# Fitting a Minibinder to the UPF0235 Protein GX536_01095

A threonine on a strand of the target offers both its backbone and its hydroxyl for hydrogen bonding, beside a helix bearing hydrophobic and basic side chains. The target is UPF0235 protein GX536_01095 from an Actinomycetes bacterium, possibly one domain of it.

Target sequence: MYKGAPAVGVRVSPGAKQSRVQGTIGGKLKVRVAAPPEAGRANAAVLSLMAAQLGLHVSSLDIVAGSSSRDKVIAFRGIDTAGLRMRLAEVVKEAGSSG

Starting binder, 83 residues: LARRLRIIRAEIEEVRRAMEEAQAEFAEFRRQNPERVRRFEEALEAGGGGDEDEDDPVVRVINRYNNGMFVLRLRYEILLEAL

The predicted pose of the binder on its target:
């Protein structure tokens, strides 16, 4: 949780050919984004990817920590913790099923 | 109410058991592959990677463990809130 909104940690790899959730490491999602490594562009790509993957509006997401780091924390407004957890589980299962 | 709580508690115990089994299995894998596992973990902490060879058998074991534990922890937390 971050200030009453549910949140998840994300490890970001910029410069990929396609944006996708790769899997997890520890308690974080591993994602790659098709954006240059500059923090502003990678950040926008991360938010767009996560919104699409979770079925949420991008305006409901904020990077609340690590905006200039590969290790970021994203908070989600308009969804409760249980809802976020269920959607994250589905995303991780789908990422692992290609393997 | 009492029946529903027993069902939820049973599922919590199943999740706990699955987590313990996965942890024990990975602990044995780490004991048999200590340098390879340590090397991968150190590379990730140093900011390297995410581009490891996904076909590498050691990488596949590590990824399966991490993904499985992430999902089990989420399921565990959902069950605790339903209690």
């Amino acid at each position: 949780m971050y200030k009453g909104a549910p949140a998840v940690g994300v490890r970001v790899s910029p410069g990929a050919k396609q944006s996708r959730v790769q899997g997890t490491i520890g308690g974080k999602l591993k994602v790659r984004v098709a954006a240059p490594p500059e923090a502003g562009r990678a950040n926008a790509a991360v938010l767009s990817l996560m919104a699409a993957q979770l079925g949420l509006h991008v305006s409901s997401l904020d990077i609340v920590a690590g905006s200039s780091s590969r290790d970021k924390v994203i908070a989600f407004r308009g969804i409760d913790t249980a809802g976020l957890r269920m959607r994250l589980a589905e995303v991780v299962k789908e990422a692992g099923s290609s393997g | 109410l009492a029946r529903r709580l027993r069902i939820i508690r049973a599922e919590i115990e199943e999740v706990r058991r699955a987590m313990e089994e996965a942890q024990a299995e990975f602990a044995e894998f780490r004991r048999q592959n200590p340098e390879r596992v340590r090397r991968f973990e150190e590379a990730l902490e140093a900011g390297g990677g995410g581009d490891e060879d996904e076909d590498d058998p050691v990488v596949r074991v590590i990824n399966r463990y991490n993904n499985g534990m992430f999902v089990l922890r989420l399921r565990y937390e959902i069950l605790l809130e339903a209690l």

All structures and binding outcomes here are computer predictions, not measurements. Each mutant is built from and compared with the incumbent, the best design so far.

## 1. Position 81

We test glutamate 81 to aspartate. Predicted verdict: neutral. On binder helix 3, Glu81 forms a salt bridge with target Arg85, whereas the shorter aspartate keeps no lasting contact. The bridge appears dispensable, and the incumbent stays.

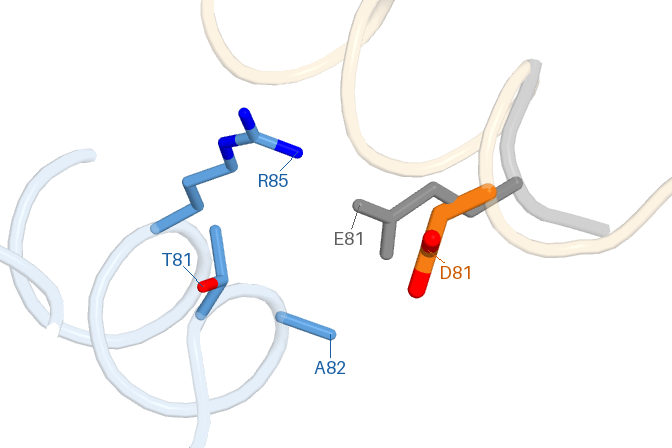
Glutamate 81 (gray, old) to aspartate (orange, new), with target Thr81, Ala82 and Arg85 in blue. Only one of the repeated predictions is pictured each time, with dashes for its possible hydrogen bonds; a bond that most other predictions lack is treated as absent in the text.

## 2. Positions 47, 54 and 74

The mutant combining glycine 47 to glutamine, glutamate 54 to histidine and leucine 74 to aspartate shows far poorer predicted binding. Beforehand, loop residues Gly47 and Glu54 only graze the target, while Leu74 rests against target Arg85, Leu88 and Ala89. The mutant cannot be placed reliably. Burying a charge at 74 is a plausible cause, but is not isolated.

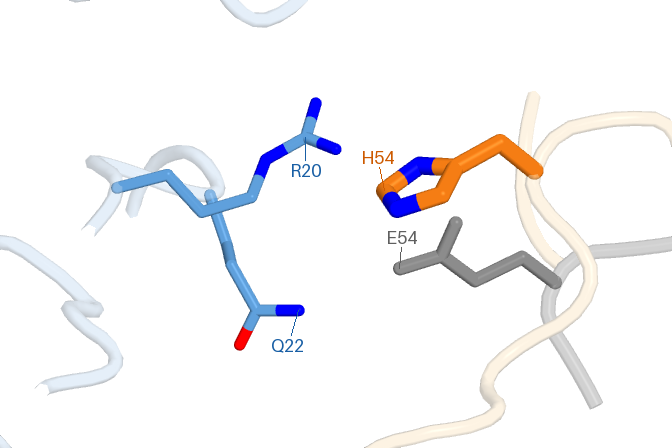
Glutamate 54 to histidine, with target Arg20 and Gln22.

## 3. Position 1

In this binder, leucine 1 to serine boosts predicted binding. Neither residue holds a contact with the target, so the interface does not explain the gain. This mutant becomes the incumbent.

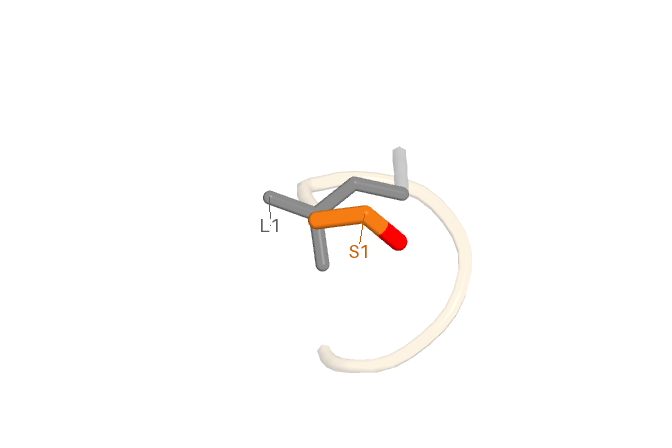
Leucine 1 to serine, with no target residue near enough to draw.

## 4. Positions 66, 74 and 81

For predicted binding, combining asparagine 66 to arginine, leucine 74 to phenylalanine and glutamate 81 to leucine is severely detrimental. The old residues supply a backbone hydrogen bond to target Thr24, packing against the target helix and the Arg85 salt bridge, respectively. No dependable arrangement emerges afterward. Phenylalanine may crowd its site, though any of these replacements could contribute.

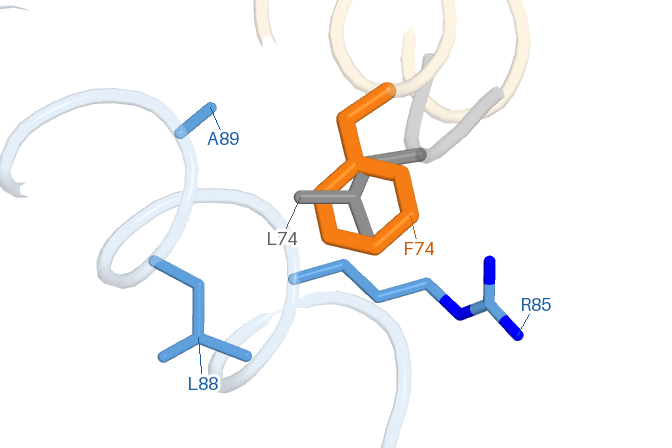
Leucine 74 to phenylalanine, with target Arg85, Leu88 and Ala89.

## 5. Position 54

On this prediction, glutamate 54 to leucine would make binding weaker. In the current incumbent, this loop glutamate forms a salt bridge with target Arg20 and a hydrogen bond with Gln22. Leucine's hydrocarbon side chain can make neither, which probably explains the loss.

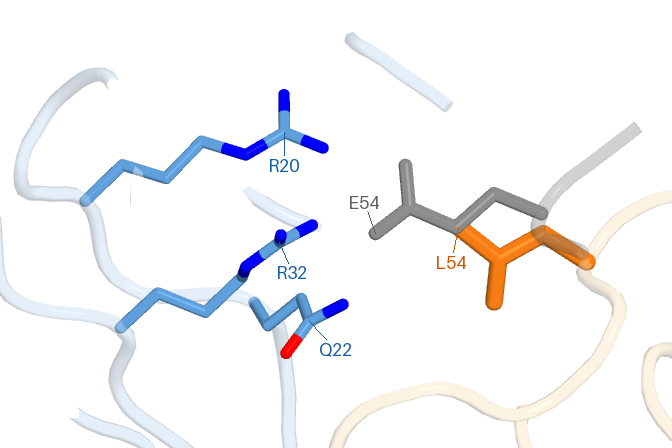
Glutamate 54 to leucine, with target Arg20, Gln22 and Arg32.

## 6. Position 67

If asparagine 67 to aspartate is engineered into helix 3, the target is expected to find the binder a tighter partner. Aspartate retains hydrogen bonds to the backbone and side chain of target Thr24, keeps touching Val92 and adds Gly23. The binder backbone at 66 and 67 releases Thr24, while binder Gly47 and Gly49 gain backbone hydrogen bonds to target Arg11.

A carboxylate may accept hydrogen bonds from Thr24 better than the similarly sized amide does. Asp67 is carried forward.

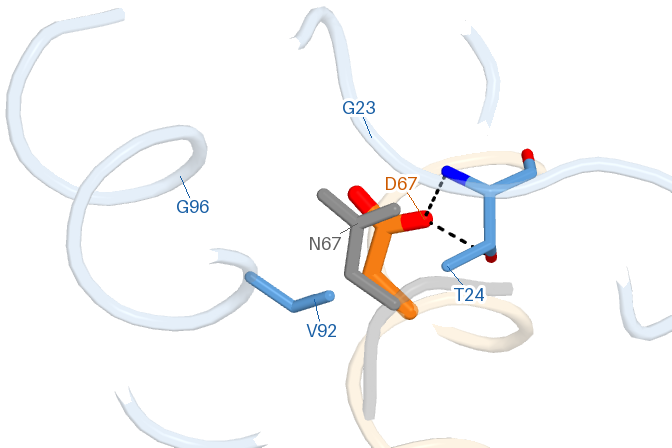
Asparagine 67 to aspartate, with target Gly23, Thr24 and Val92.

## 7. Position 54

We test glutamate 54 to glutamine. Predicted verdict: neutral. Glu54 now only hydrogen-bonds to target Gln22, and glutamine brushes Gln22 and Lys30. Set beside the leucine result, this suggests that polarity matters more than charge, although the incumbent has changed in between. Glu54 stays.

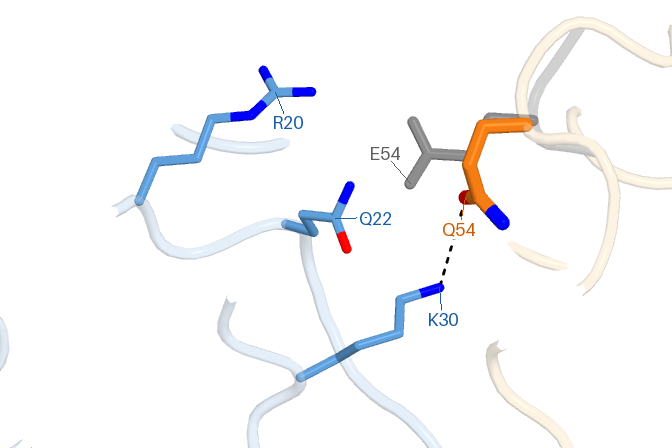
Glutamate 54 to glutamine, with target Arg20, Gln22 and Lys30.

## 8. Position 74

The leucine 74 to valine mutant shows far poorer computed binding. Valine still meets target Arg85 and Ala89 but no longer reaches Leu88. Binder Phe70 picks up Leu88 and loses target Gly27 and Leu29. The shorter side chain apparently leaves a gap that disturbs its neighbor's packing.

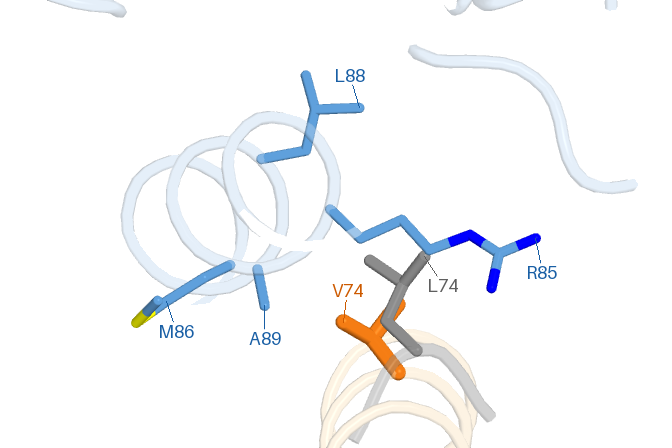
Leucine 74 to valine, with target Arg85, Met86, Leu88 and Ala89.

## 9. Position 67

In this binder, aspartate 67 to glutamate sharply reduces predicted binding. Aspartate hydrogen-bonds to target Thr24, whereas the glutamate mutant has no trustworthy placement. The charge is unchanged, so the extra methylene probably pushes the carboxylate out of position.

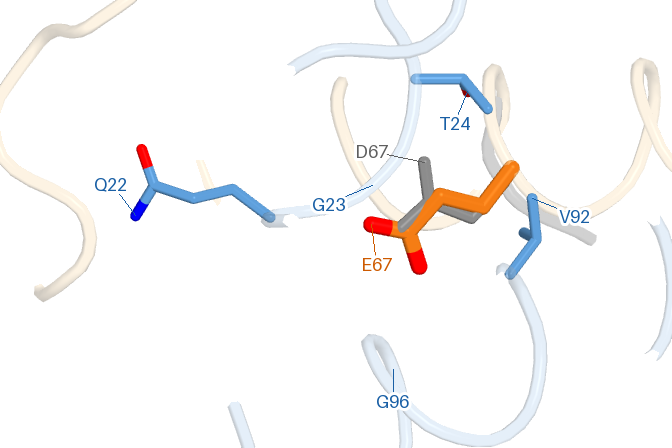
Aspartate 67 to glutamate, with target Gly23, Thr24 and Val92.

## 10. Position 81

For modelled binding, glutamate 81 to tyrosine is detrimental. Glu81 by now only skims target Arg85, and tyrosine finds no stable partner, so contacts explain little. Since aspartate is tolerated, a negative charge near Arg85 may help even without a salt bridge.

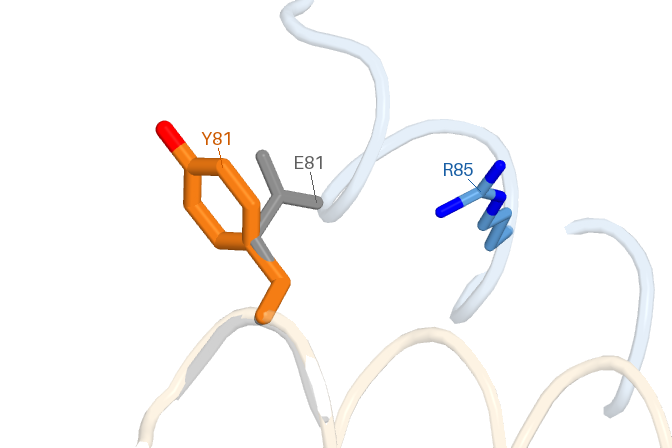
Glutamate 81 to tyrosine, with target Arg85.

## 11. Positions 23, 44 and 66

On this prediction, glutamine 23 to aspartate, leucine 44 to tyrosine and asparagine 66 to histidine together would leave binding about the same. Binder position 23 remains out of contact. On helix 2, Tyr44 keeps target Ile25 and trades Gly26 for packing and a backbone hydrogen bond with Arg11. Where Asn66 grazes target Thr24, His66 makes a backbone hydrogen bond and also touches Ile25.

Binder Gly47 and Gly49 lose their bonds to Arg11, perhaps cancelling these additions. The incumbent stays.

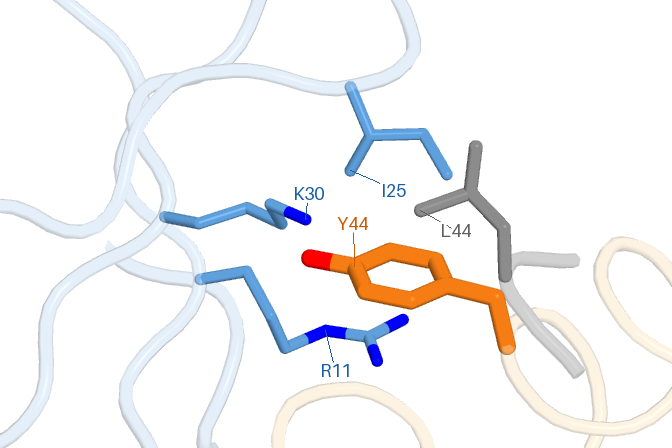
Leucine 44 to tyrosine, with the old binder laid onto the new pose beside target Arg11, Ile25 and Lys30.

## 12. Position 71

If valine 71 to leucine is engineered into helix 3, the target is expected to find the binder a looser partner. Both side chains lie against target Ala89, Val92 and Lys93, but the binder shifts, and its Gly47 and Gly48 lose backbone bonds to target Arg11. The larger leucine seems to fit only by displacing the binder.

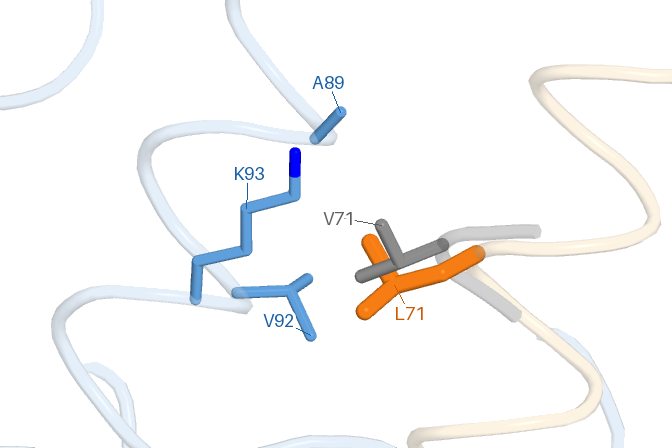
Valine 71 to leucine, with target Ala89, Val92 and Lys93.

## 13. Positions 49, 66 and 67

We test glycine 49 to aspartate, asparagine 66 to histidine and aspartate 67 to asparagine. Predicted verdict: loss. Position 49 gives up its backbone bond to target Arg11, while His66 gains one to Thr24. Asn67 still bonds to target Thr24 but leaves Gly23. Undoing the earlier gain at 67 plausibly contributes, but the effects cannot be separated.

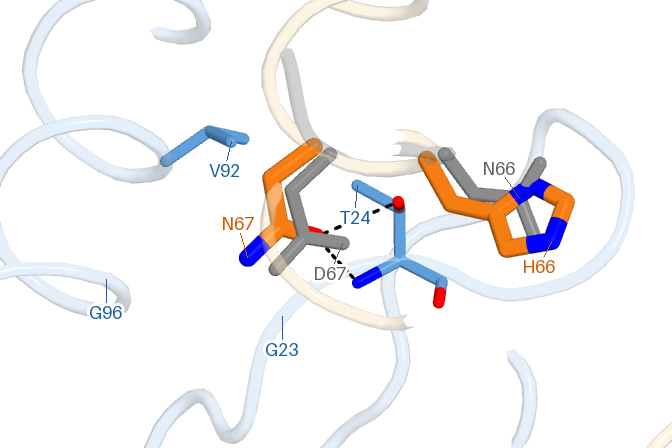
Aspartate 67 to asparagine and asparagine 66 to histidine, with target Gly23, Thr24 and Val92.

## 14. Position 70

The phenylalanine 70 to leucine mutant shows far poorer predicted binding. From helix 3, the ring spans target Thr24, Gly27, Leu29 and Val92, and with leucine the binder's position becomes uncertain. Hydrophobicity alone seems insufficient without the ring's broad, flat surface.

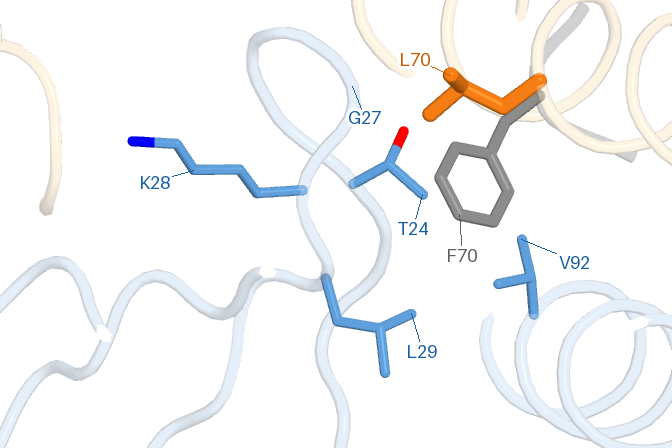
Phenylalanine 70 to leucine, laid onto the earlier pose, with target Thr24, Gly27, Leu29 and Val92.

## 15. Positions 2, 44 and 75

In this binder, combining alanine 2 to leucine, leucine 44 to isoleucine and arginine 75 to glutamate boosts predicted binding. Position 2 stays out of contact, and Ile44 keeps target Ile25 while losing Gly26. On helix 3, Arg75 has no regular partner, but Glu75 forms a salt bridge with target Lys93. That charge reversal is an attractive explanation, though untested alone. All three replacements enter the incumbent.

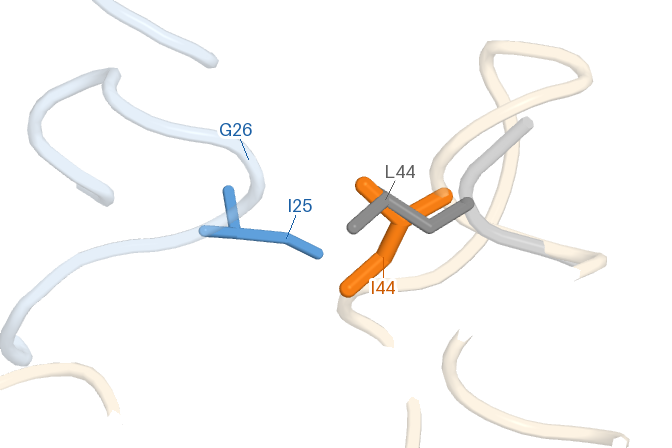
Leucine 44 to isoleucine, with target Ile25 and Gly26.

## 16. Position 74

For computed binding, leucine 74 to valine in this new incumbent is severely detrimental. Valine again misses target Leu88, binder Phe70 loses target Gly27, and binder Glu77 leaves target Arg85. The repetition supports the inference that this site needs leucine's reach.

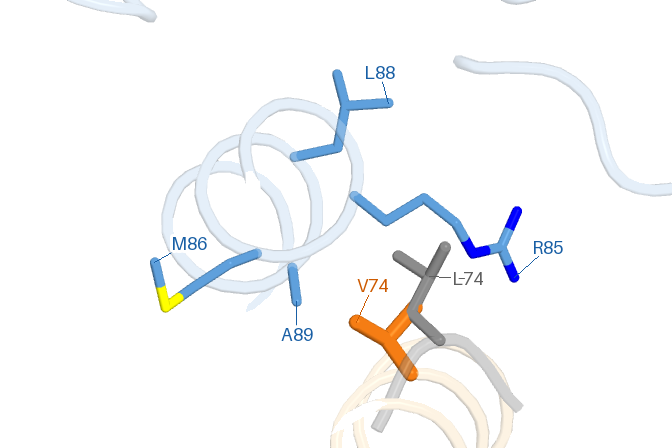
Leucine 74 to valine, with target Arg85, Met86, Leu88 and Ala89.

## What this target wants

The best design is mutant 15, carrying Ser1, Leu2, Ile44, Asp67 and Glu75. Its predicted binding is far better than the starting binder's, and its interface is confidently modelled.

Final sequence: SLRRLRIIRAEIEEVRRAMEEAQAEFAEFRRQNPERVRRFEEAIEAGGGGDEDEDDPVVRVINRYNDGMFVLRLEYEILLEAL

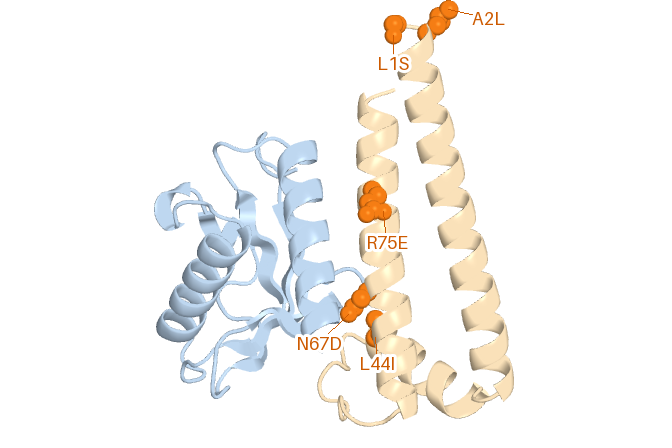
The final complex, with the target pale blue, the binder pale orange and side chains that differ from the start as orange spheres.

The predictions favor an interface carried by binder helix 3. They call for a short carboxylate at 67 facing target Thr24, an aromatic ring at 70 against Leu29 and Val92, a compact valine at 71 beside Ala89, and a leucine at 74 reaching Leu88. Around this core, acidic binder residues at 75, 77 and 81 appear to suit target Lys93 and Arg85.

Elsewhere, the favored design keeps a hydrophobic residue at 44 against target Ile25, a polar one at 54 near target Gln22, and a glycine-rich loop making backbone bonds to target Arg11. The predictions argue against lengthening binder residues 67 or 71, shrinking 70 or 74, and placing leucine at 54 or tyrosine at 81. At the core of this interface, even conservative replacements can carry a large predicted cost.